# Reading a minibinder interface on glycerol dehydrogenase

The surface this binder covers on bacterial glycerol dehydrogenase is built mostly from helices and their connecting loops, with nonpolar side chains set among glutamates and other polar groups. The binder is a 68-residue, three-helix miniprotein. All structures and binding outcomes here are computed predictions, not assay measurements.

Target sequence: MVTDALERIVEANTYLSGIGFESSGLAAAHAIHNGFTILEECHHLYHGEKVAFGTLAQLVLQNSPMEEIETVLNFCHTVGLPVTLAQMGVKEGIDEKIQAVAKATCAEGETIHNMPFPVSAQSVHAAILTADLLGQQWLAR

Starting binder: SKPRIRKIAAGIALEAFSYVTNPAVKEKMFELMRRLTDLARDPSLSEAEVRRRASRLAGMAVSYARNQ

Folding the sequences together gives this model.
Amino acid sequence: MVTDALERIVEANTYLSGIGFESSGLAAAHAIHNGFTILEECHHLYHGEKVAFGTLAQLVLQNSPMEEIETVLNFCHTVGLPVTLAQMGVKEGIDEKIQAVAKATCAEGETIHNMPFPVSAQSVHAAILTADLLGQQWLAR
Amino acid sequence: SKPRIRKIAAGIALEAFSYVTNPAVKEKMFELMRRLTDLARDPSLSEAEVRRRASRLAGMAVSYARNQ
Repeated sequence: MVTDALERIVEANTYLSGIGFESSGLAAAHAIHNGFTILEECHHLYHGEKVAFGTLAQLVLQNSPMEEIETVLNFCHTVGLPVTLAQMGVKEGIDEKIQAVAKATCAEGETIHNMPFPVSAQSVHAAILTADLLGQQWLAR
Repeated sequence: SKPRIRKIAAGIALEAFSYVTNPAVKEKMFELMRRLTDLARDPSLSEAEVRRRASRLAGMAVSYARNQ
């Protein structure tokens, strides 16, 4: 990713968020949630907590406007839903663990393949790390 | 506890938006997200009242989507 992973993703992707988000529901967010279930440190989280972080990652993946991402960040932070990997309980071995999550997220038959654009484990891995960085920056402000 | 019940109610509201599949409601969905944020910040509301209002807001989102 360049200096701002979100900025690069926004420039490269299409704005299908309105149709894709509502037509597919949270297809990527649910698949990302399912991917996180492979991590023992995430087993204590409620379904909605994993979906909340997965939604932030989906907004990045689908190249949503920053205003929309910040609206969700603000909501999640305000109500105590996780906005960072640390808040998800993932604090060590992050690159390796998120590669595994991304691979599981993109497994054959997962709901993410209902998104209106091609997805890959690499793009999901980047989207999760970008969402984590945005969440960290939100907490620091 | 109150923070945990608010988190669960907010998670239910966020999840409920995933089942509104009408492209005309995107802007209203984000407006409702902002309203839910304001609701969650109100320290005067009980857990039961936050849940009731969050459920009503989610229901309004579904009704609005149906009328588009």

Each trial modifies the parent, meaning the best design so far, and is judged against it. Target residues are always labelled as such, and all others belong to the binder.

## Helices 1 and 2 and the loop between them

Trial 1 is F30->D, in helix 2, where the phenylalanine rests against target E68 and T71. Introduced into the binder, it lowers the predicted affinity. The variant cannot be placed reliably, but a likely reason is that aspartate gives up the ring's packing and brings a negative charge near a glutamate.

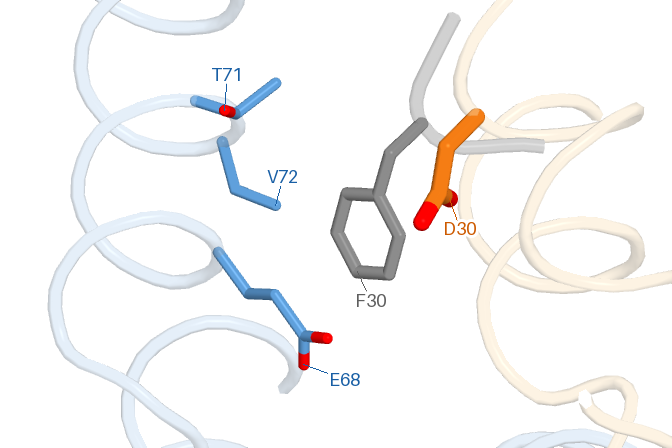
F30->D overlaid on the parent's pose near target E68, T71 and V72, with the old side chain gray, the new one orange and target residues blue. The close-ups each come from a single predicted structure, whose polar contacts are dashed; the discussion ignores those that don't recur across predictions.

Trial 2, A24->S, changes a helix 2 residue with no consistent target contact. The model suggests that recognition is essentially unaffected, so the parent stays. That fits a position outside the interface, although the variant's pose is uncertain.

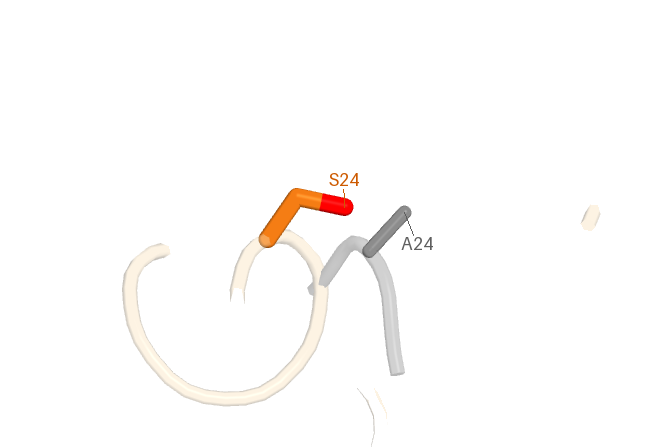
A24->S on the parent's pose, with no target residue close enough to draw.

Trial 3 is L14->F, in helix 1, where leucine sits against target A52. Basically, this pushes predicted binding nowhere. The binder shifts, F14 only grazes target V51, and K7 stops packing against target G80. The larger ring seems to be accommodated without adding anything.

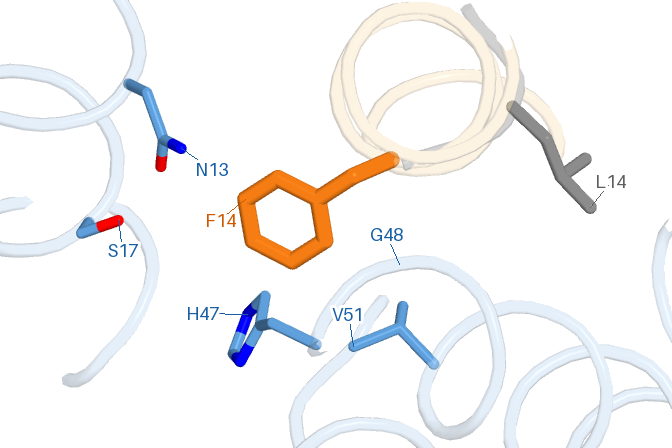
L14->F with the parent overlaid on the new pose, near target H47, G48 and V51.

Trial 4, T37->Y, replaces a helix 2 threonine nestled among target N74, F75 and T78. Evaluated computationally, it hurts binding. No dependable pose emerges, so crowding by the much larger tyrosine is only a plausible explanation.

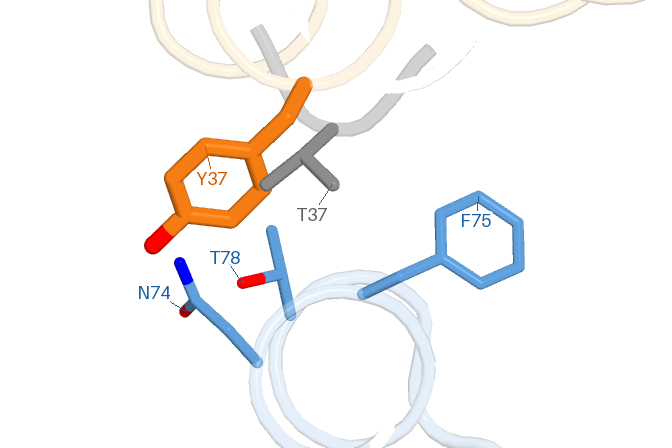
T37->Y on the parent's pose, beside target N74, F75 and T78.

Trial 5 is E15->H + R34->K. In helix 1, E15 hydrogen-bonds to target H47, while R34 in helix 2 brushes target T71. The model says the pair leaves the interface about as strong as before. H15 lightly touches target H30, H47 and V51, and K34 packs against target T71 and forms a salt bridge with target E67. The new bridge may offset the lost hydrogen bond.

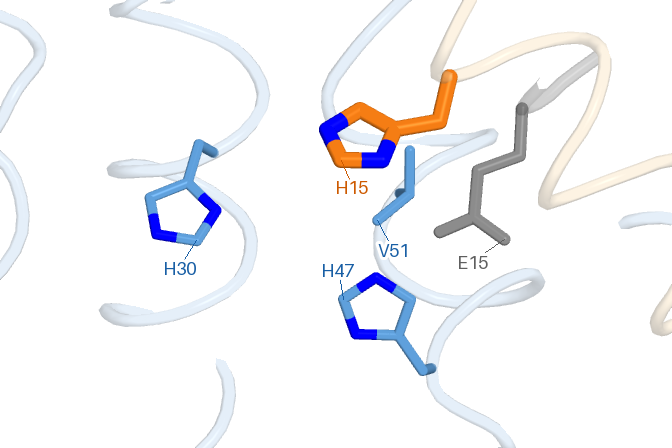
E15->H with the parent overlaid on the new pose, near target H30, H47 and V51.

Trial 6, E15->L + K26->H, replaces that same glutamate and a helix 2 lysine that forms a salt bridge with target E68. Against the parent, the predicted outcome is a wash. In a shifted pose, L15 meets target L16 and H26 hydrogen-bonds to target E68. Helix 1 gains contacts with target F75 and V79 but loses others with target A52 and G80, apparently an even trade.

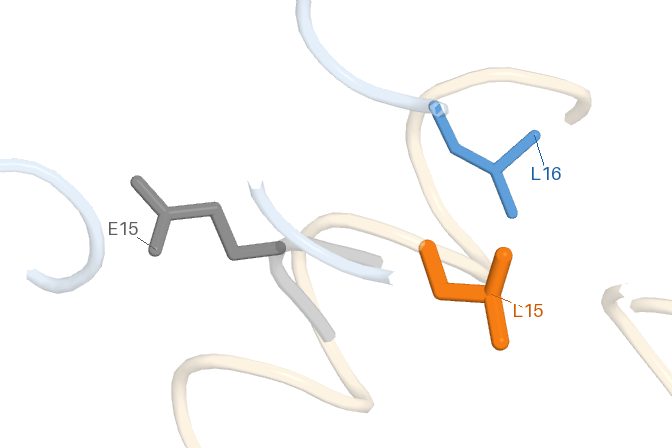
E15->L with the parent overlaid on the new pose, beside target L16.

Trial 7, M29->A, trims a helix 2 side chain with no lasting hold on the target. With it in place, predicted affinity is conserved. The pose is unresolved, but the methionine appears to contribute little.

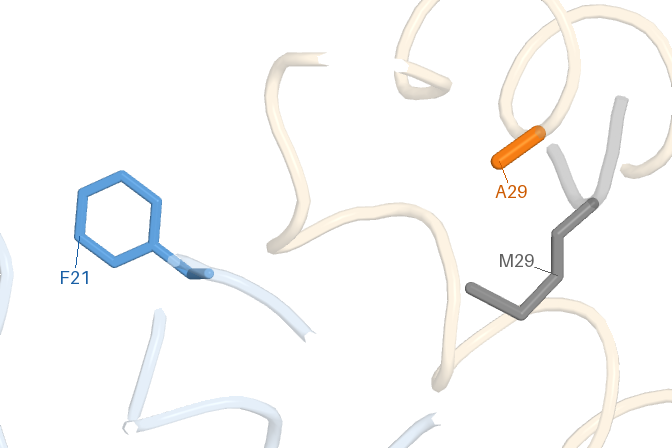
M29->A, shown with target F21.

Trial 8 is T21->D + R34->L. T21, in the loop after helix 1, lies against target E22 and S23, and R34 skims target T71. The model suggests that the pair hinders recognition, and it offers no trustworthy pose. Repulsion between D21 and target E22 is a reasonable guess, though neither replacement is tested alone. The starting design is still the parent.

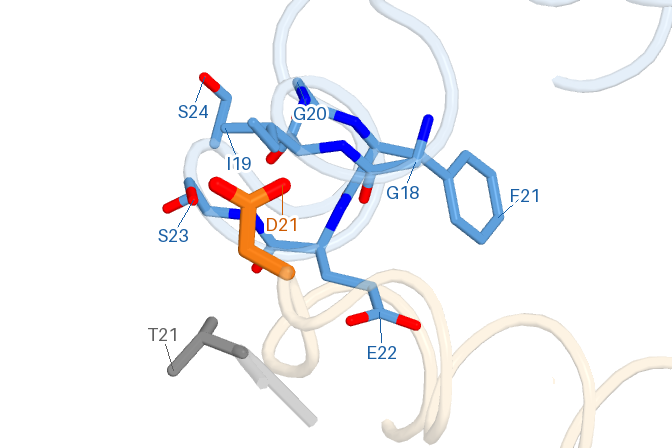
T21->D on the parent's pose, near target F21, E22, S23 and S24.

## Around target F75 and V79 and the neighboring surface

Trial 9 is I8->E + A40->H. I8 in helix 1 leans on target Y46, and A40 in helix 2 just reaches target T78 and V79. Basically, the pair pushes predicted binding sharply upward, and this variant becomes the parent. The binder repositions, with H40 against target V79, I5 and E8 against target I9, and I12 against target I9 and A12. Histidine's longer reach and the new seating of helix 1 could both matter, and this trial cannot divide the credit.

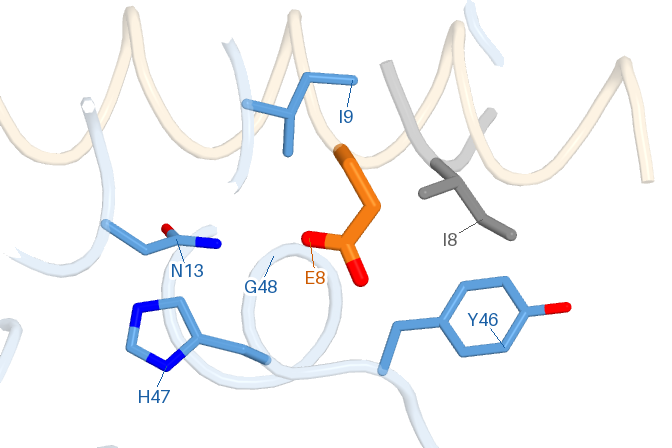
I8->E with the earlier binder overlaid on the new pose, near target I9, N13 and Y46.

Trial 10, M33->Y, replaces a helix 2 methionine lying across target T71, V72 and F75. When binding is modelled, the replacement hurts. Y33 keeps target V72 and F75 but loses target T71, suggesting that a flexible chain follows this surface better than a rigid ring with a polar tip.

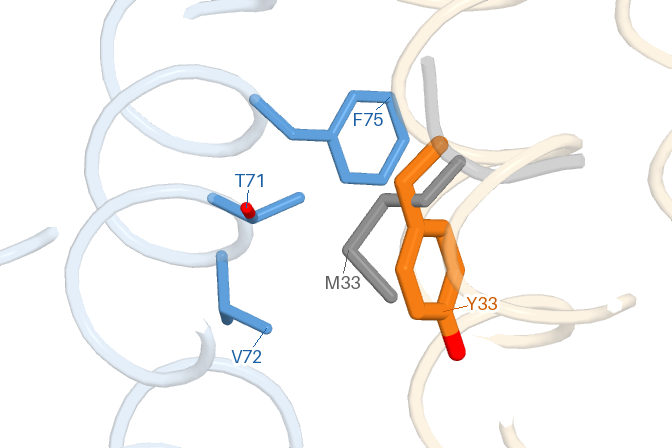
M33->Y beside target T71, V72 and F75.

Trial 11, A10->G, removes a helix 1 methyl group that touches target F75 and V79. The model says this strengthens the interface, and it is carried forward. G10 has only faint contact with target F75 and L81, but R4 gains a hydrogen bond to target Y46, K7 packs against target E49, and F17 reaches target E68. I5 and I12 give up some packing. Glycine usually costs helix stability, so the benefit may come from letting the helix settle differently.

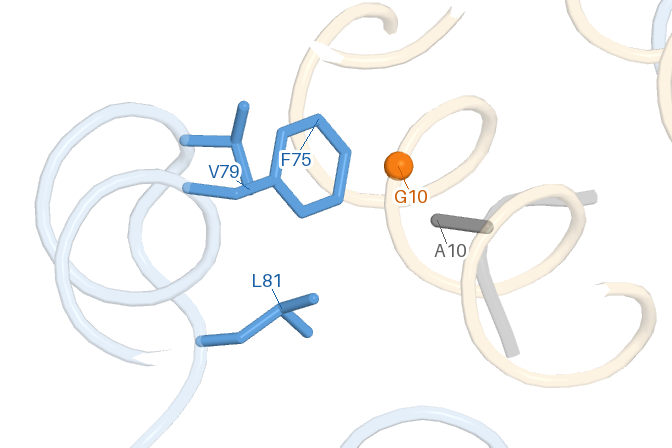
A10->G near target F75, V79 and L81.

## The face of helix 1 and the flanking salt bridges

Trial 12 is G11->E + Y19->R, both in helix 1. G11 scarcely contacts target G48 and L81, while Y19 rests on target L16 and L26. Relative to the parent, the predicted outcome is a loss. E11 now presses on target G48 and L81, and R19 on target L16 and F21. The binder moves and picks up other contacts, but loses the R4 bond to target Y46 and packing at target E49 and T55. Added bulk at position 11 may displace the helix, though arginine could also be responsible.

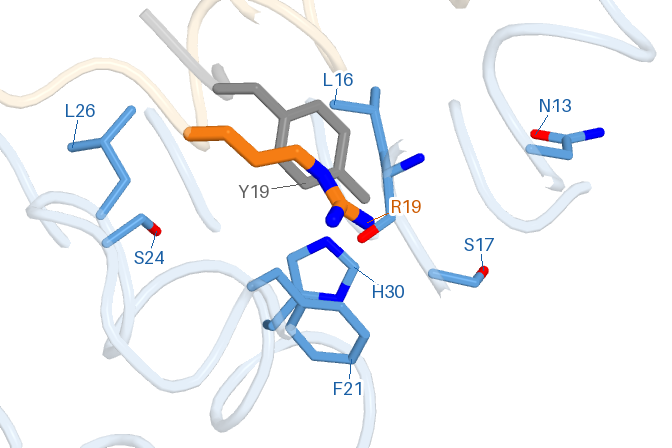
Y19->R among target L16, F21, S24 and L26.

Trial 13 is K7->S + L14->Y. K7 forms a salt bridge with target E49 and lies along target G80 and L81, while L14 contacts target A52, T55 and V72. Introduced together, these severely compromise predicted affinity. S7 merely grazes target V79. Y14 keeps leucine's partners, adds target F75 and C76, and hydrogen-bonds to the backbone of target A52, yet E15, F17 and S18 all lose interactions. The missing salt bridge, a ring that wedges its neighbors away, or both could explain the drop.

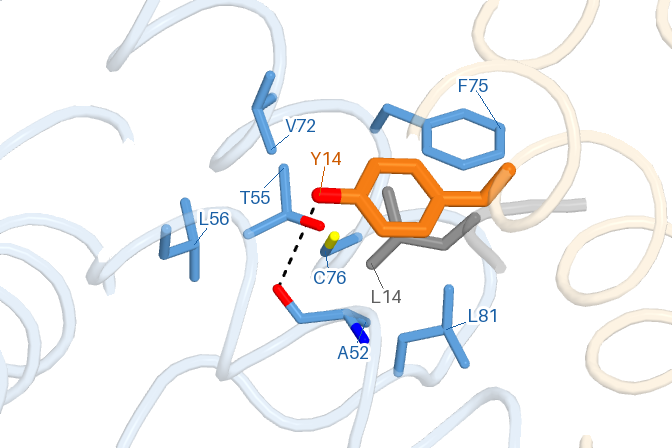
L14->Y among target A52, T55, V72, F75 and C76.

Trial 14 is K26->E + Q68->I. K26 packs and pairs its charge with target E68, whereas the binder's terminal Q68 has no regular partner. The model suggests that this greatly hinders recognition. Neither new residue holds a target contact, and L14 and F17 lose packing despite gains elsewhere. Charge reversal beside target E68 is the likelier cause, consistent with the tolerated, hydrogen-bonding histidine in trial 6, but it is not isolated.

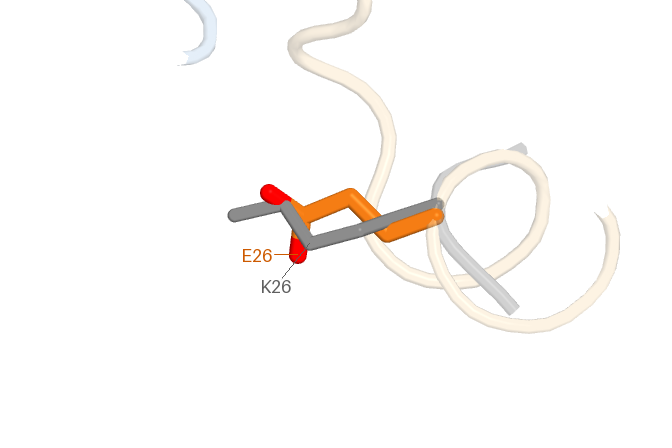
K26->E with the parent overlaid on the new pose and no target residue close enough to draw.

## Helix 2 beside target T78

Trial 15 is T37->S + H40->A. In this parent, T37 sits against target T78, and H40 only brushes target T78 and V79. Basically, the pair drives predicted binding steeply downward. Both new side chains make only glancing contacts. The pose changes, bringing R6 onto target L6 and V79, while R4, I12 and L14 lose their contacts with target Y46, I9 and T55, respectively. The smaller pair may no longer support the parent's orientation.

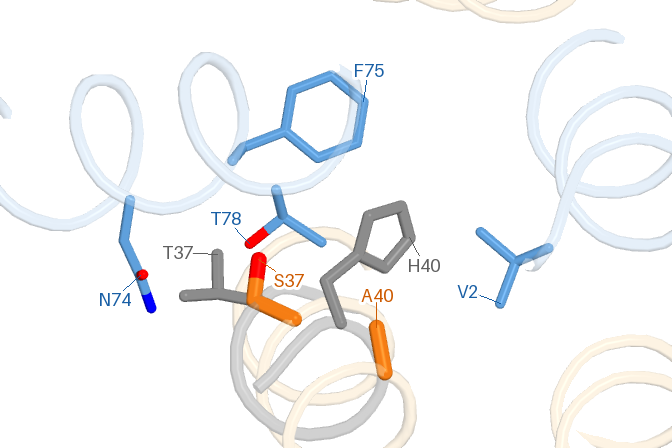
T37->S + H40->A with the parent overlaid on the new pose, near target V2, N74, F75 and T78.

Trial 16 makes T37->S alone, again trimming the residue against target T78. Evaluated in the model, it helps binding and joins the parent. S37 lightly touches target F75, T78 and V79, and Y19 loses target L16, so the contacts do not explain the gain. A preference for less bulk would fit the tyrosine result too. The comparison also points to H40->A as the damaging part of trial 15, at least alongside serine.

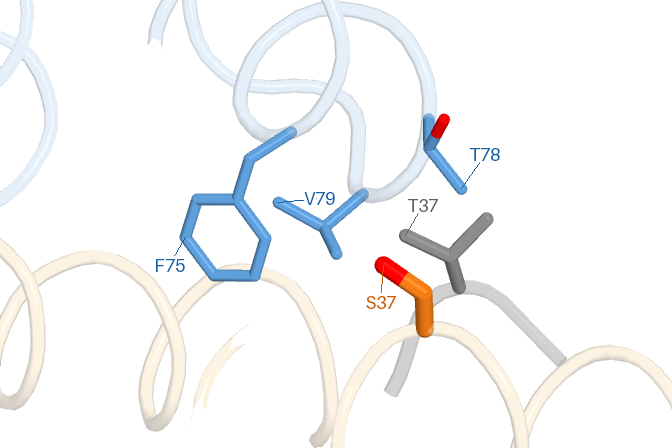
T37->S near target F75, T78 and V79.

## The patch around target T55, E68 and V72

Trial 17 is A13->I + L14->V, in helix 1. A13 has no stable target contact, and L14 touches target A52, T55 and V72. The model says the pair strengthens the interface, and both are kept. V14 retains target A52 and T55 and exchanges target V72 for target F75 and C76. Y19 regains target L16, and L36 meets target V79. Compact valine may seat the helix better, although I13, still without a steady target partner, could help indirectly.

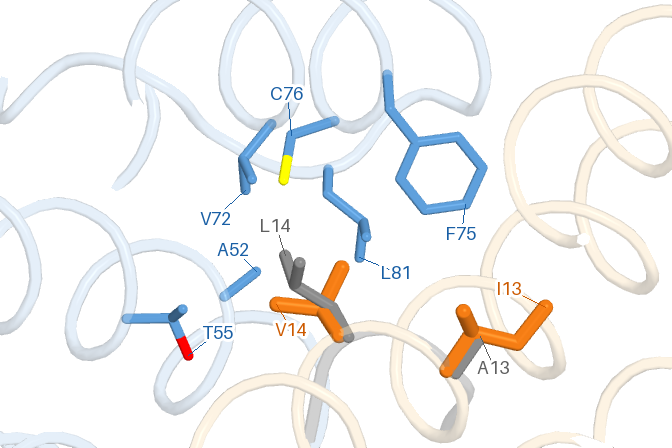
A13->I + L14->V near target A52, T55, V72, F75 and C76.

Trial 18 is F17->L + R51->E. F17 in helix 1 spans target L59, E68 and V72, and R51 in helix 3 rests on target A5. Compared with the parent, the computed outcome is a wash, and neither is kept. L17 just reaches target V72, and E51 hardly meets target A5. New packing by I5 and E8 around target A5, L6 and I9 may compensate for this and for the lost R4 hydrogen bond.

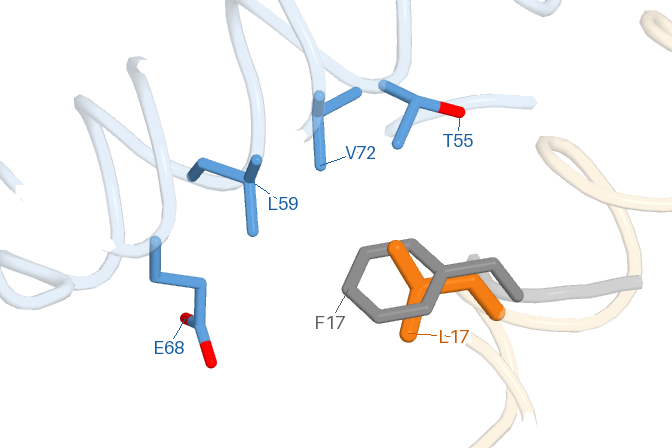
F17->L beside target T55, L59, E68 and V72.

Trial 19, F30->Y, adds a hydroxyl to the ring lying against target E68 and T71. Introduced into the binder, it leaves predicted affinity about the same, so the parent stands. Y30 keeps that packing and hydrogen-bonds to target E68. I13 and M33 gain contacts while V14 loses target F75 and C76. Taken with trial 1, this suggests that a ring suits the site and the hydroxyl adds little.

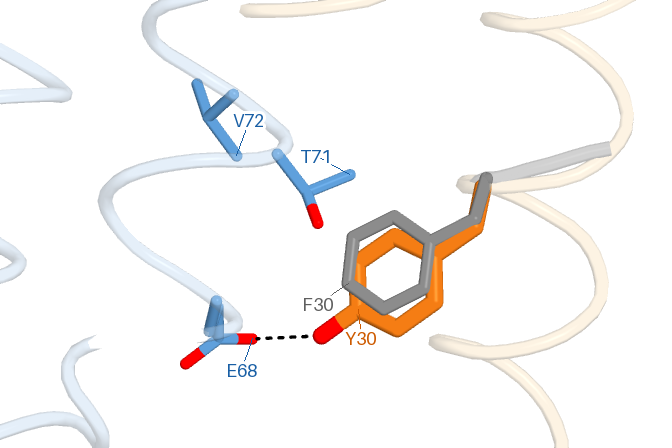
F30->Y beside target E68, T71 and V72.

## The whole interface

The best design is the one from trial 17, carrying I8->E + A10->G + A13->I + L14->V + T37->S + A40->H. It is predicted to bind far better than the start, and its interface is modelled with confidence.

Final binder: SKPRIRKEAGGIIVEAFSYVTNPAVKEKMFELMRRLSDLHRDPSLSEAEVRRRASRLAGMAVSYARNQ

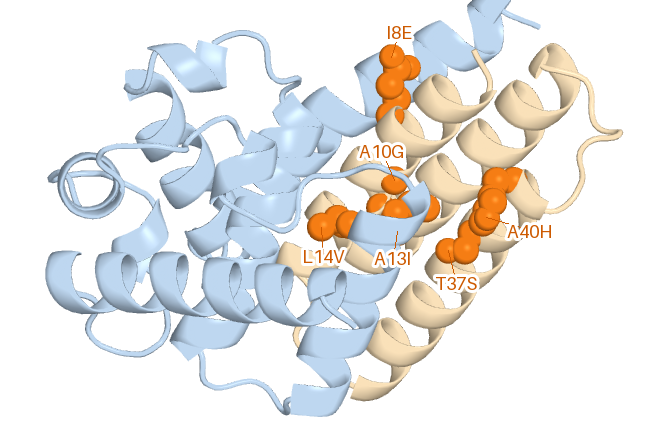
The final complex, with the target pale blue, the binder pale orange and side chains that differ from the start as orange spheres.

The predictions favor a nonpolar center flanked by positive charges. V14, F17, M33 and L36 cover the patch formed by target A52, T55, L59, V72, F75, C76 and V79, with phenylalanine or tyrosine at position 30 alongside. K7 and K26 pair with target E49 and E68, while R4 and E15 hydrogen-bond to target Y46 and H47, although position 15 tolerates other side chains. I12, Y19 and helix 3, including V62 and R66, extend the modelled interface across target I9, A12, Y15 and L16, but their individual preferences are largely untested.

Near target F75, T78 and V79, the predictions prefer glycine at 10, serine at 37 and histidine over alanine at 40. Glutamate at 8, isoleucine at 13 and valine at 14 are supported only as parts of pairs. The predictions argue against aspartate at 30 and tyrosine at 33 or 37. With less certainty, because these came in paired replacements, they also disfavor acidic residues at 11, 21 or 26, arginine at 19, tyrosine at 14 and giving up the lysine at 7.